Designing a minibinder against a Burkholderiaceae DUF2513 domain-containing protein

This site asks a binder to cover a largely helical surface of mixed chemistry. Nonpolar side chains such as Met86, Ile114 and Phe118 offer surface to bury, while charged ones such as Glu76 and Glu79 are costly to shield from water unless they find polar partners.

Target sequence: MKFEWDVARGILQAIEDSPQSRRDFDFSSLVIDAEVLHYHLELMSQRGLIETLRHSGLNMPYPQHSVISMRLDGHELLEVMRNDTMWGNIKATVKEKGLGLTLDAIKAAGAWLIHRAFTMHGGS

Starting binder: SPAFSSPLMRLVYNLVQEFLKKGGNSEKTVEGMRKIIEYLKQIFSKEFIDYIEELLNKYIEEVEKKKALQ

Predicted structure:
Amino acid sequence: MKFEWDVARGILQAIEDSPQSRRDFDFSSLVIDAEVLHYHLELMSQRGLIETLRHSGLNMPYPQHSVISMRLDGHELLEVMRNDTMWGNIKATVKEKGLGLTLDAIKAAGAWLIHRAFTMHGGS
Amino acid sequence: SPAFSSPLMRLVYNLVQEFLKKGGNSEKTVEGMRKIIEYLKQIFSKEFIDYIEELLNKYIEEVEKKKALQ
């Protein structure tokens, strides 16, 4: 099973869009398998983007996560991922530079694109 | 000074301040900053964009004051 940043983006957006619940987040709009969802929730929790309660046992085919909240690192990441155009530009930039689509590369590409906006529009 | 604490917001704030402090033509500076603000609207909340627009308005006011004193 492969970690997809497009899925992680959708999860973060769903948490941010929730009106006030912290333990009843609805991910049905993502239209993904429950195993794929919980695979992403586990890795995102390990990376410090979200906080979850992990449930596992001998009768469970895979660990399941209850999302508690988005952590600060998740909020900061969503700043560059939230907008479709910006997110598309980040993915293209990372690919053009020959980099893997990693958390560090996403953050670096976001900062680079913002710097470039001041150079291109501000008259260097 | 707003409570905007993200590294990206702090980067933008510093870039705005550097851009407004460059010497040169104030009309080109305002025009360039308006184009940058339209780009930033794709990324940042209305609250942060309103703050950046306020910085630009303060710059415009200072330019107008300097012209009136000359």

All binding outcomes here are predictions drawn from modeled complexes, and neither structures nor affinities are measured. The binder has 70 residues and meets the target mainly through two helices and nearby loops; every residue numbered above 70 belongs to the target. Each variant is made from, and compared with, the current lead, initially the starting binder.

1. In the presence of I43L, predicted binding is diminished. Ile43, in helix 2, rests against both Met86 and Ile114, whereas leucine keeps only Met86. The two side chains are isomers, so the position of the branch probably matters more than hydrophobicity. The starting binder remains the lead.

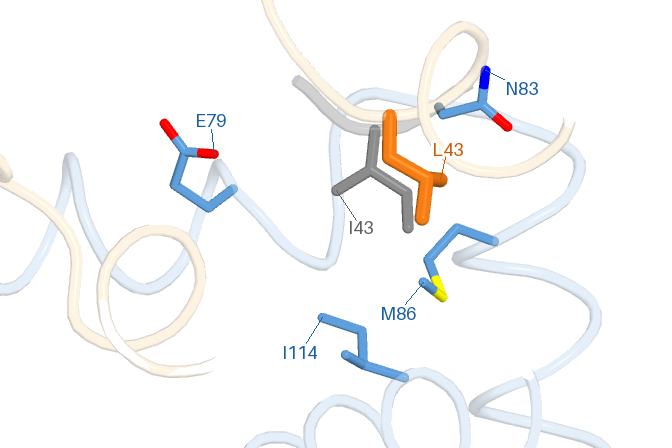
I43L near target Met86 and Ile114, with the old side chain gray, the new one orange and target residues blue. Throughout, dashed lines are the polar contacts of just the one model drawn; some don't hold up in repeat predictions, and the text doesn't count them.

2. I36M is expected to weaken binding greatly and is dropped. Methionine keeps the helix 2 contacts of Ile36 with Phe118 and His121 and adds Ala117. The contacts do not explain the loss, although a flexible chain may pay more to become ordered than a compact, branched one.

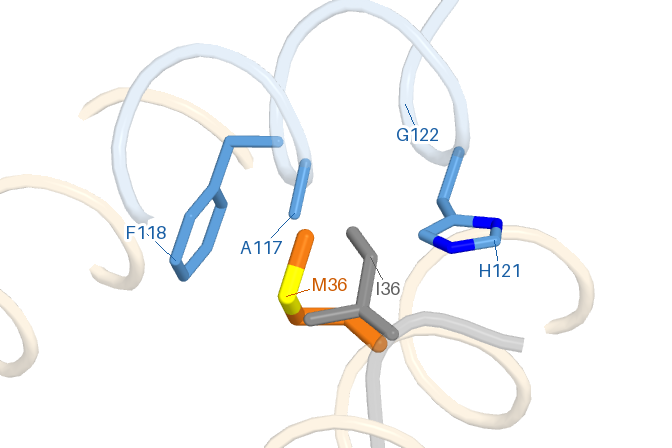
I36M with target Ala117, Phe118 and His121.

3. F44Y is predicted to bind far more loosely than the current lead, which stands. The loop residue Phe44 lies against Ile114; tyrosine lies against Glu79 instead, while Leu8 gains contact with Ala111. The added hydroxyl may draw the ring away from its nonpolar partner.

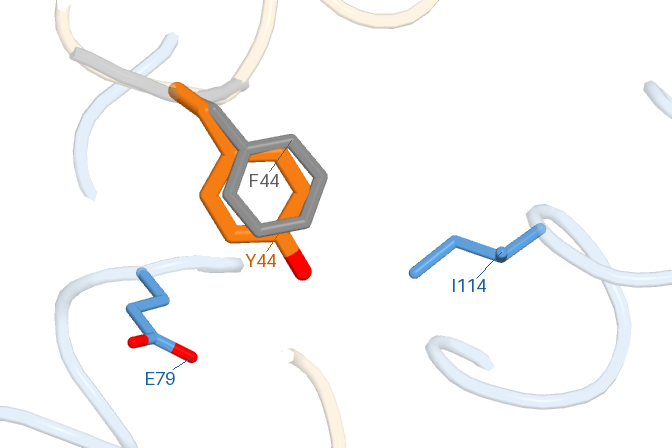
F44Y with target Glu79 and Ile114.

4. For S6V+L8A+V12P+F19Y, the prediction is a large loss of affinity, and the variant is discarded. No reliable complex emerges, so the fate of the Ser6 hydrogen bond to Glu79 and the Phe19 contacts with Phe118 and Gly122 is unknown. Leu8 and Val12 only graze the target beforehand. Proline could disrupt helix 1, but no single mutation can be blamed.

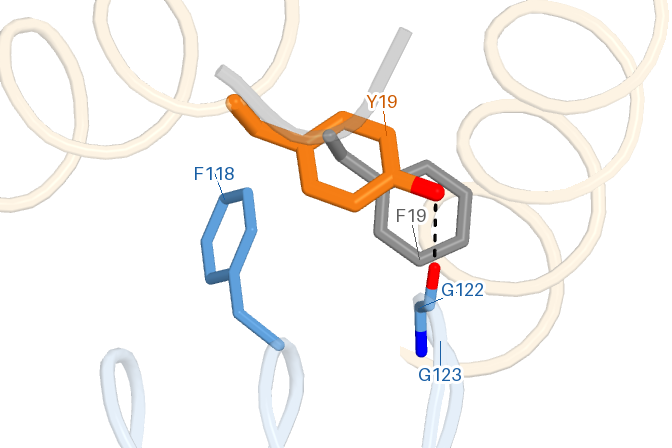
F19Y with target Phe118, Gly122 and Gly123.

5. S6A gives weaker computed binding and is not kept. Ser6, in the loop before helix 1, hydrogen-bonds to Glu79. Alanine touches Glu76 but has no hydroxyl to offer a carboxylate, which plausibly accounts for the loss.

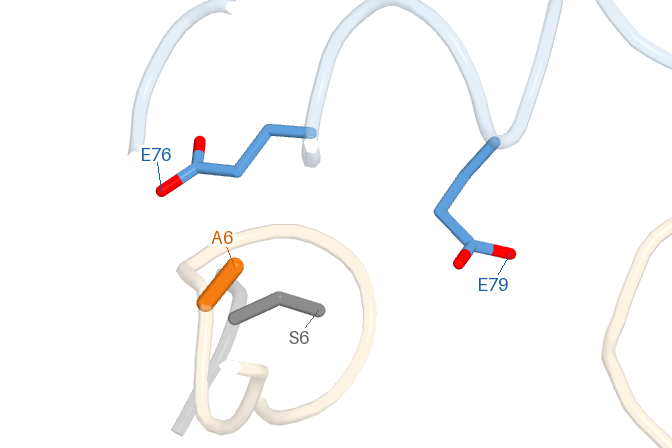
S6A with target Glu76 and Glu79.

6. With L8Y, binding appears enhanced in the model. Leu8, in helix 1, only brushes the target. Tyrosine settles against Val80, Gly110, Ala111 and Ile114 and hydrogen-bonds to the backbone of Lys107. The small glycine and alanine probably leave room for a ring, whose hydroxyl then finds a polar partner. This variant becomes the current lead.

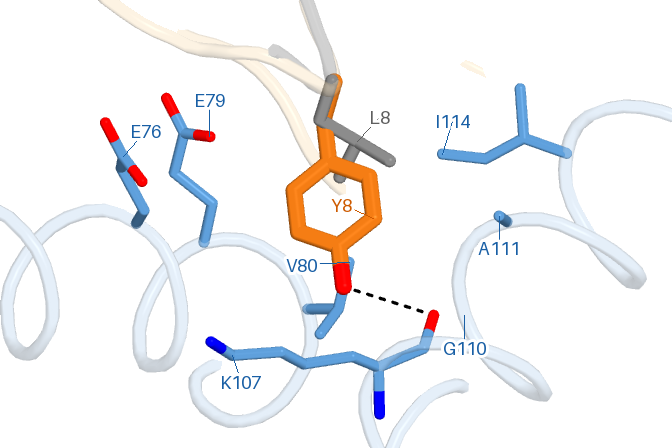
L8Y with target Val80, Lys107, Gly110, Ala111 and Ile114.

7. S5Y+P7I+L15Q+Y39M is expected to weaken binding, leaving the lead unchanged. Tyr5 reaches Leu72, Ile7 adds a backbone hydrogen bond to Glu76, and Met39 adds His121 to its contact with Ala117. Gln15, however, loses the hold of Leu15 on Ile114 and sets a polar amide beside Phe118. That may outweigh the gains, though the mutations are not separated.

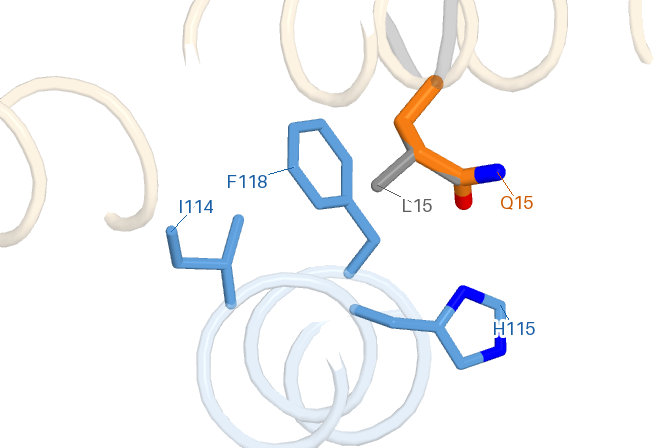
L15Q with target Ile114, His115 and Phe118.

8. F44I is predicted to bind more loosely than the current lead and is set aside. Isoleucine meets Met86 in place of Ile114, and the interface rearranges. Glu47 gains a salt bridge with Arg82, but the contacts of Phe19 with Phe118, Lys35 with His121 and Ile43 with Met86 disappear. Together with F44Y, this suggests that phenylalanine helps to seat the surrounding residues.

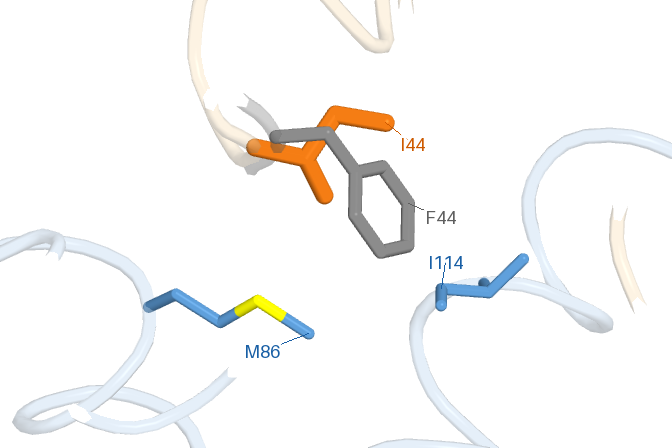
F44I with target Met86 and Ile114, the old binder laid onto the new pose.

9. A large affinity loss is predicted for L15F+K35Q+I36T+I43T, which is dropped. Phe15 loses Ile114, Gln35 only skims His121, and Thr43 gives up Met86. The threonines hydrogen-bond to the Ala117 backbone and, through the binder's backbone, to Arg82, but Phe19 leaves Phe118 and Gly122. The new polar bonds seem a poor exchange for the lost packing.

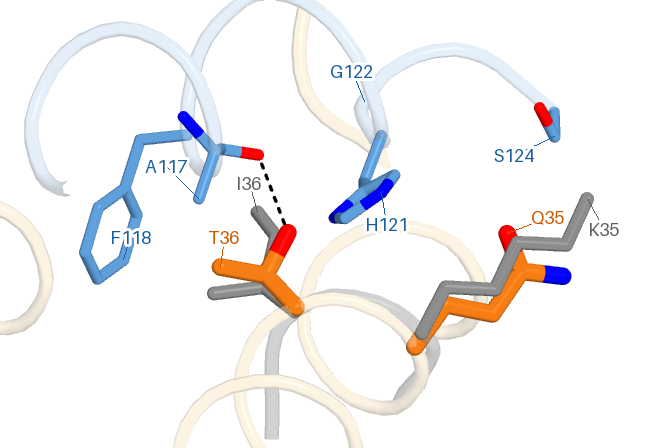
I36T and K35Q with target Ala117, Phe118, His121 and Ser124.

10. Computed binding is much weaker for S5E+Y8L+M9G+L11K, and the lead stands. Leu8 touches Glu79 and Ile114 but surrenders the other tyrosine contacts, including the bond to Lys107. Lys11 scarcely reaches Ala111, where Leu11 covers both Ala111 and Ile114; Glu5 and Gly9 offer little. Reversing L8Y probably contributes, as may placing a charge beside nonpolar surface.

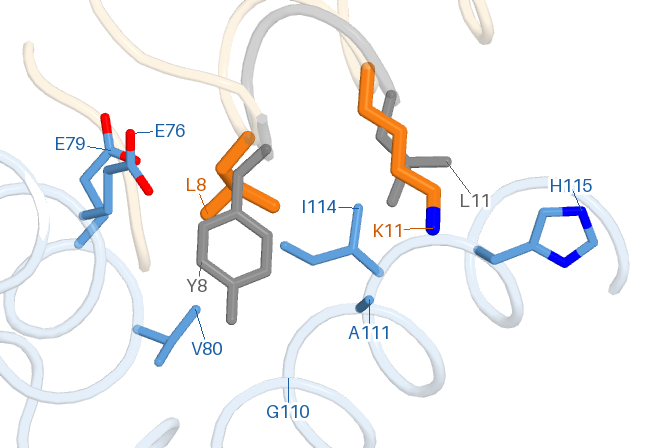
Y8L and L11K with target Val80, Lys107's helical neighbors Gly110 and Ala111, and Ile114.

11. In the presence of L11Q+K22I+K35L+F44Q, predicted binding falls sharply, so none is retained. The model finds no dependable arrangement of the two proteins. Glutamines replace two nonpolar partners of Ile114, a plausible cause, but the loss of Lys35 beside His121 or of the noncontacting Lys22 could also matter.

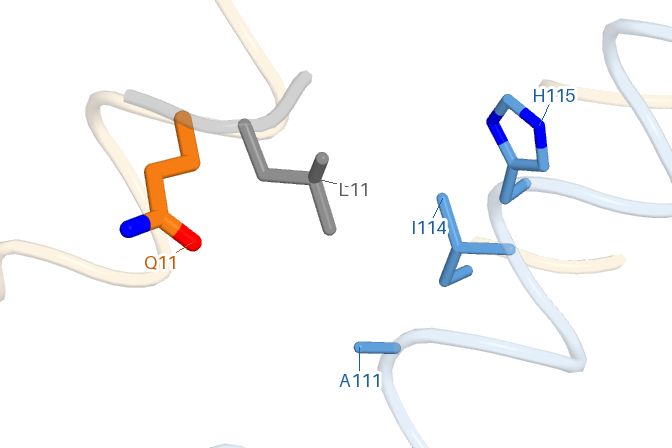
L11Q with target Ala111, Ile114 and His115.

12. M9R+V12T+E27D+Y39F is expected to improve binding. In helix 1, Arg9 forms a salt bridge with Glu79, which methionine only grazes. In helix 2, Tyr39 contacts just Ala117, while phenylalanine also reaches Met86, Leu113 and Ile114, perhaps because it has no hydroxyl to bury. Ile43 regains Ile114. Thr12 remains marginal and Asp27 has no lasting target contact. Arg9 and Phe39 are the likeliest contributors, but neither is tested alone, and all four mutations pass into the new lead.

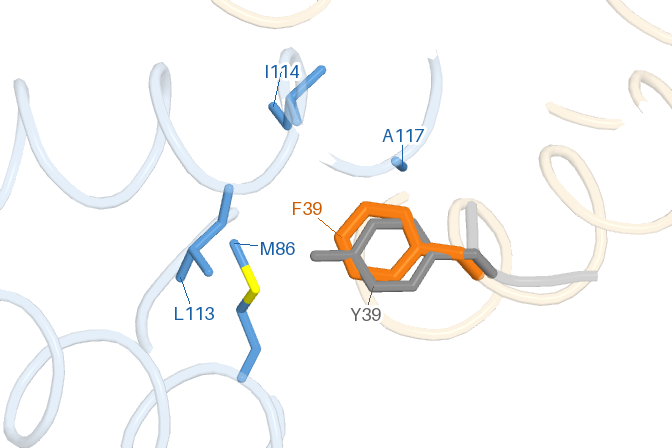
Y39F with target Met86, Leu113, Ile114 and Ala117.

13. S6R is predicted to bind far more loosely than the current lead and is not adopted. Arginine forms a salt bridge with Glu76, but the hydrogen bond to Glu79 goes and the binder shifts. Arg9 loses its own salt bridge, and Phe19 and Lys35 leave His121. A locally attractive charge pair apparently comes at the expense of the wider fit.

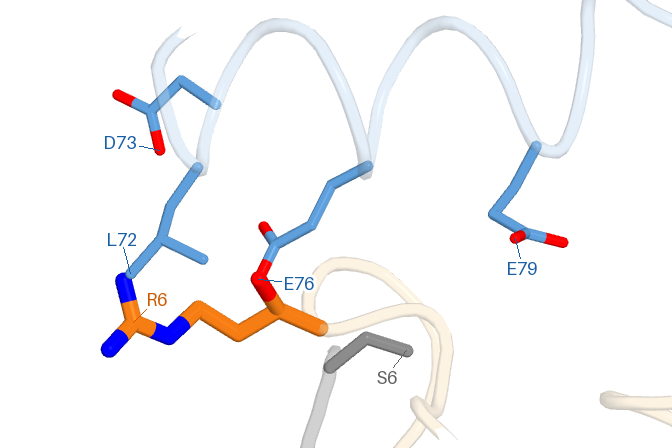
S6R with target Leu72, Asp73, Glu76 and Glu79.

14. For S6Q+R9N+K35R+I36V, a large drop in affinity is predicted, and the lead is unchanged. Gln6 and Asn9 lose the hydrogen bond and salt bridge to Glu79. Arg35 bonds to the His121 backbone and Val36 keeps the partners of isoleucine, but Phe39 loses Met86. Releasing Glu79 is a likely, though unisolated, cause.

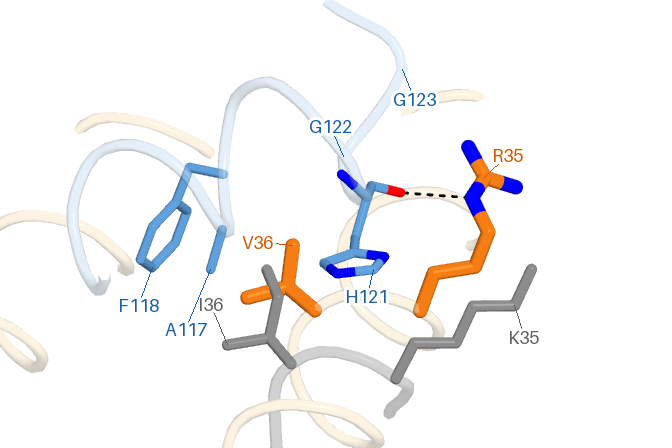
I36V and K35R with target Phe118, His121 and Gly122.

15. A3L leaves computed binding essentially unaltered and is not carried forward. Neither side chain at this loop position holds steady contact with the target, so the extra nonpolar surface presumably goes unused.

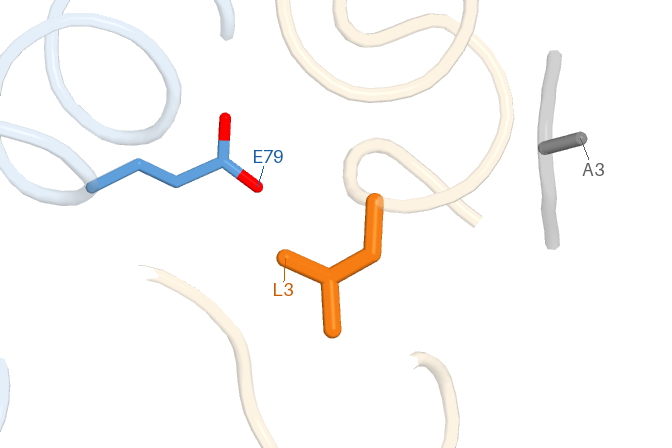
A3L with target Glu79, the old binder laid onto the new pose.

16. With Y8P, modeled binding appears greatly diminished, and tyrosine stays. Proline retains only Val80, losing Gly110, Ala111, Ile114 and the bond to Lys107, while Phe39 loses Met86. The result supports the inference that this position needs the reach of tyrosine; proline may also alter the start of helix 1.

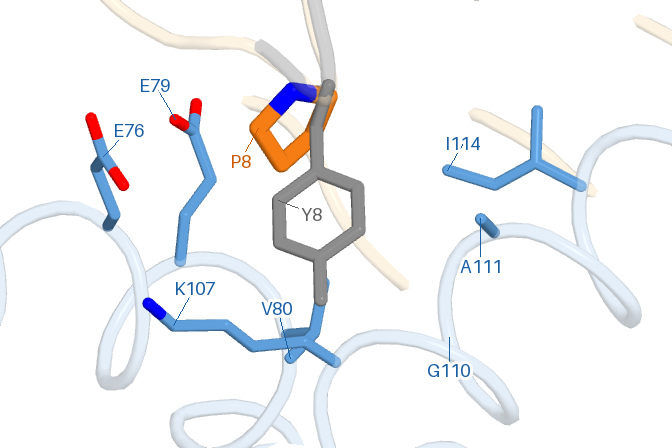
Y8P with target Val80, Lys107, Gly110, Ala111 and Ile114.

17. S6Y+Y8R+K22L+F44T is expected to weaken binding severely and is discarded. No trustworthy complex is obtained. The variant removes side chains that hydrogen-bond to Glu79, Lys107 and Gly122, along with Phe44, now only lightly in contact. Other substitutions at positions 6, 8 and 44 each fare poorly alone, so several causes are plausible.

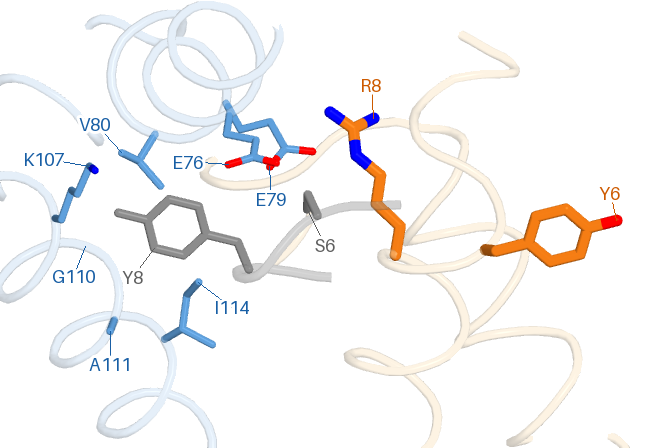
Y8R and S6Y with target Glu76, Glu79, Val80 and Lys107, the variant laid onto the earlier design's pose.

18. S6A, made in the current lead, is predicted to bind far more loosely and is not kept. Serine here touches Glu76 and hydrogen-bonds to Glu79, whereas alanine makes no lasting contact. The penalty exceeds that in the starting binder, suggesting that the hydroxyl remains important even with Arg9 present.

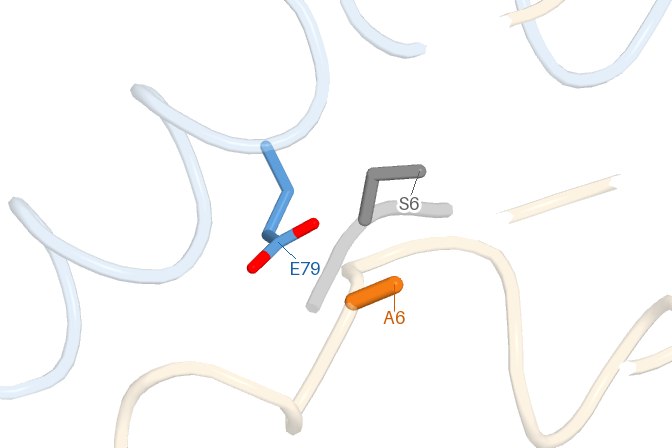
S6A with target Glu79, the old binder laid onto the new pose.

The best design is variant 12, which carries L8Y+M9R+V12T+E27D+Y39F relative to the start. It is predicted to bind far better than the starting binder, with a confidently modeled interface.

Final binder: SPAFSSPYRRLTYNLVQEFLKKGGNSDKTVEGMRKIIEFLKQIFSKEFIDYIEELLNKYIEEVEKKKALQ

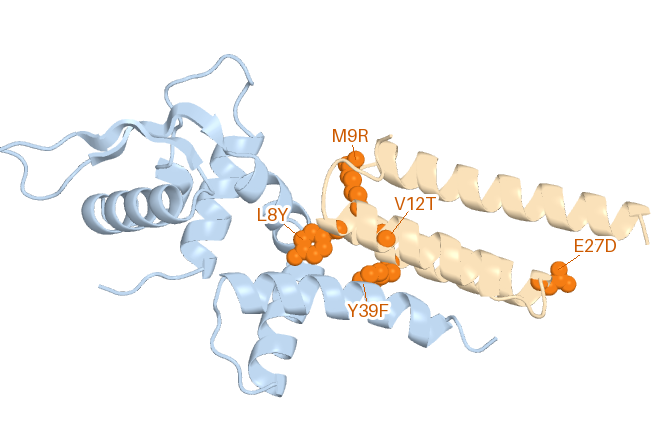
The final complex, with the target pale blue, the binder pale orange and side chains that differ from the start as orange spheres.

The predictions favor a nonpolar core secured by well-placed polar bonds. At the target's acidic patch, they favor the small hydroxyl of Ser6 against Glu79, probably aided by the positive charge of Arg9. Position 8 suits tyrosine, whose ring covers Val80, Gly110, Ala111 and Ile114 and whose hydroxyl can reach the Lys107 backbone. Leu11, Leu15, Val16 and Phe19 supply nonpolar cover from Ala111 to Phe118, while Lys22 and Lys35 meet the edge around His121 and Gly122. Helix 2 does best with branched isoleucine at 36 and 43, and probably with phenylalanine at 39, facing Met86, Leu113, Ile114 and Ala117. Phe44 is best retained despite its slight final contact.

The predictions disfavor replacing Ser6, shrinking Tyr8 and treating similar hydrophobic residues as interchangeable. Less certainly, since the evidence comes from combined mutations, they disfavor polar side chains at positions 11, 15, 36 and 43. A new hydrogen bond or salt bridge appears worthwhile only when the existing fit survives.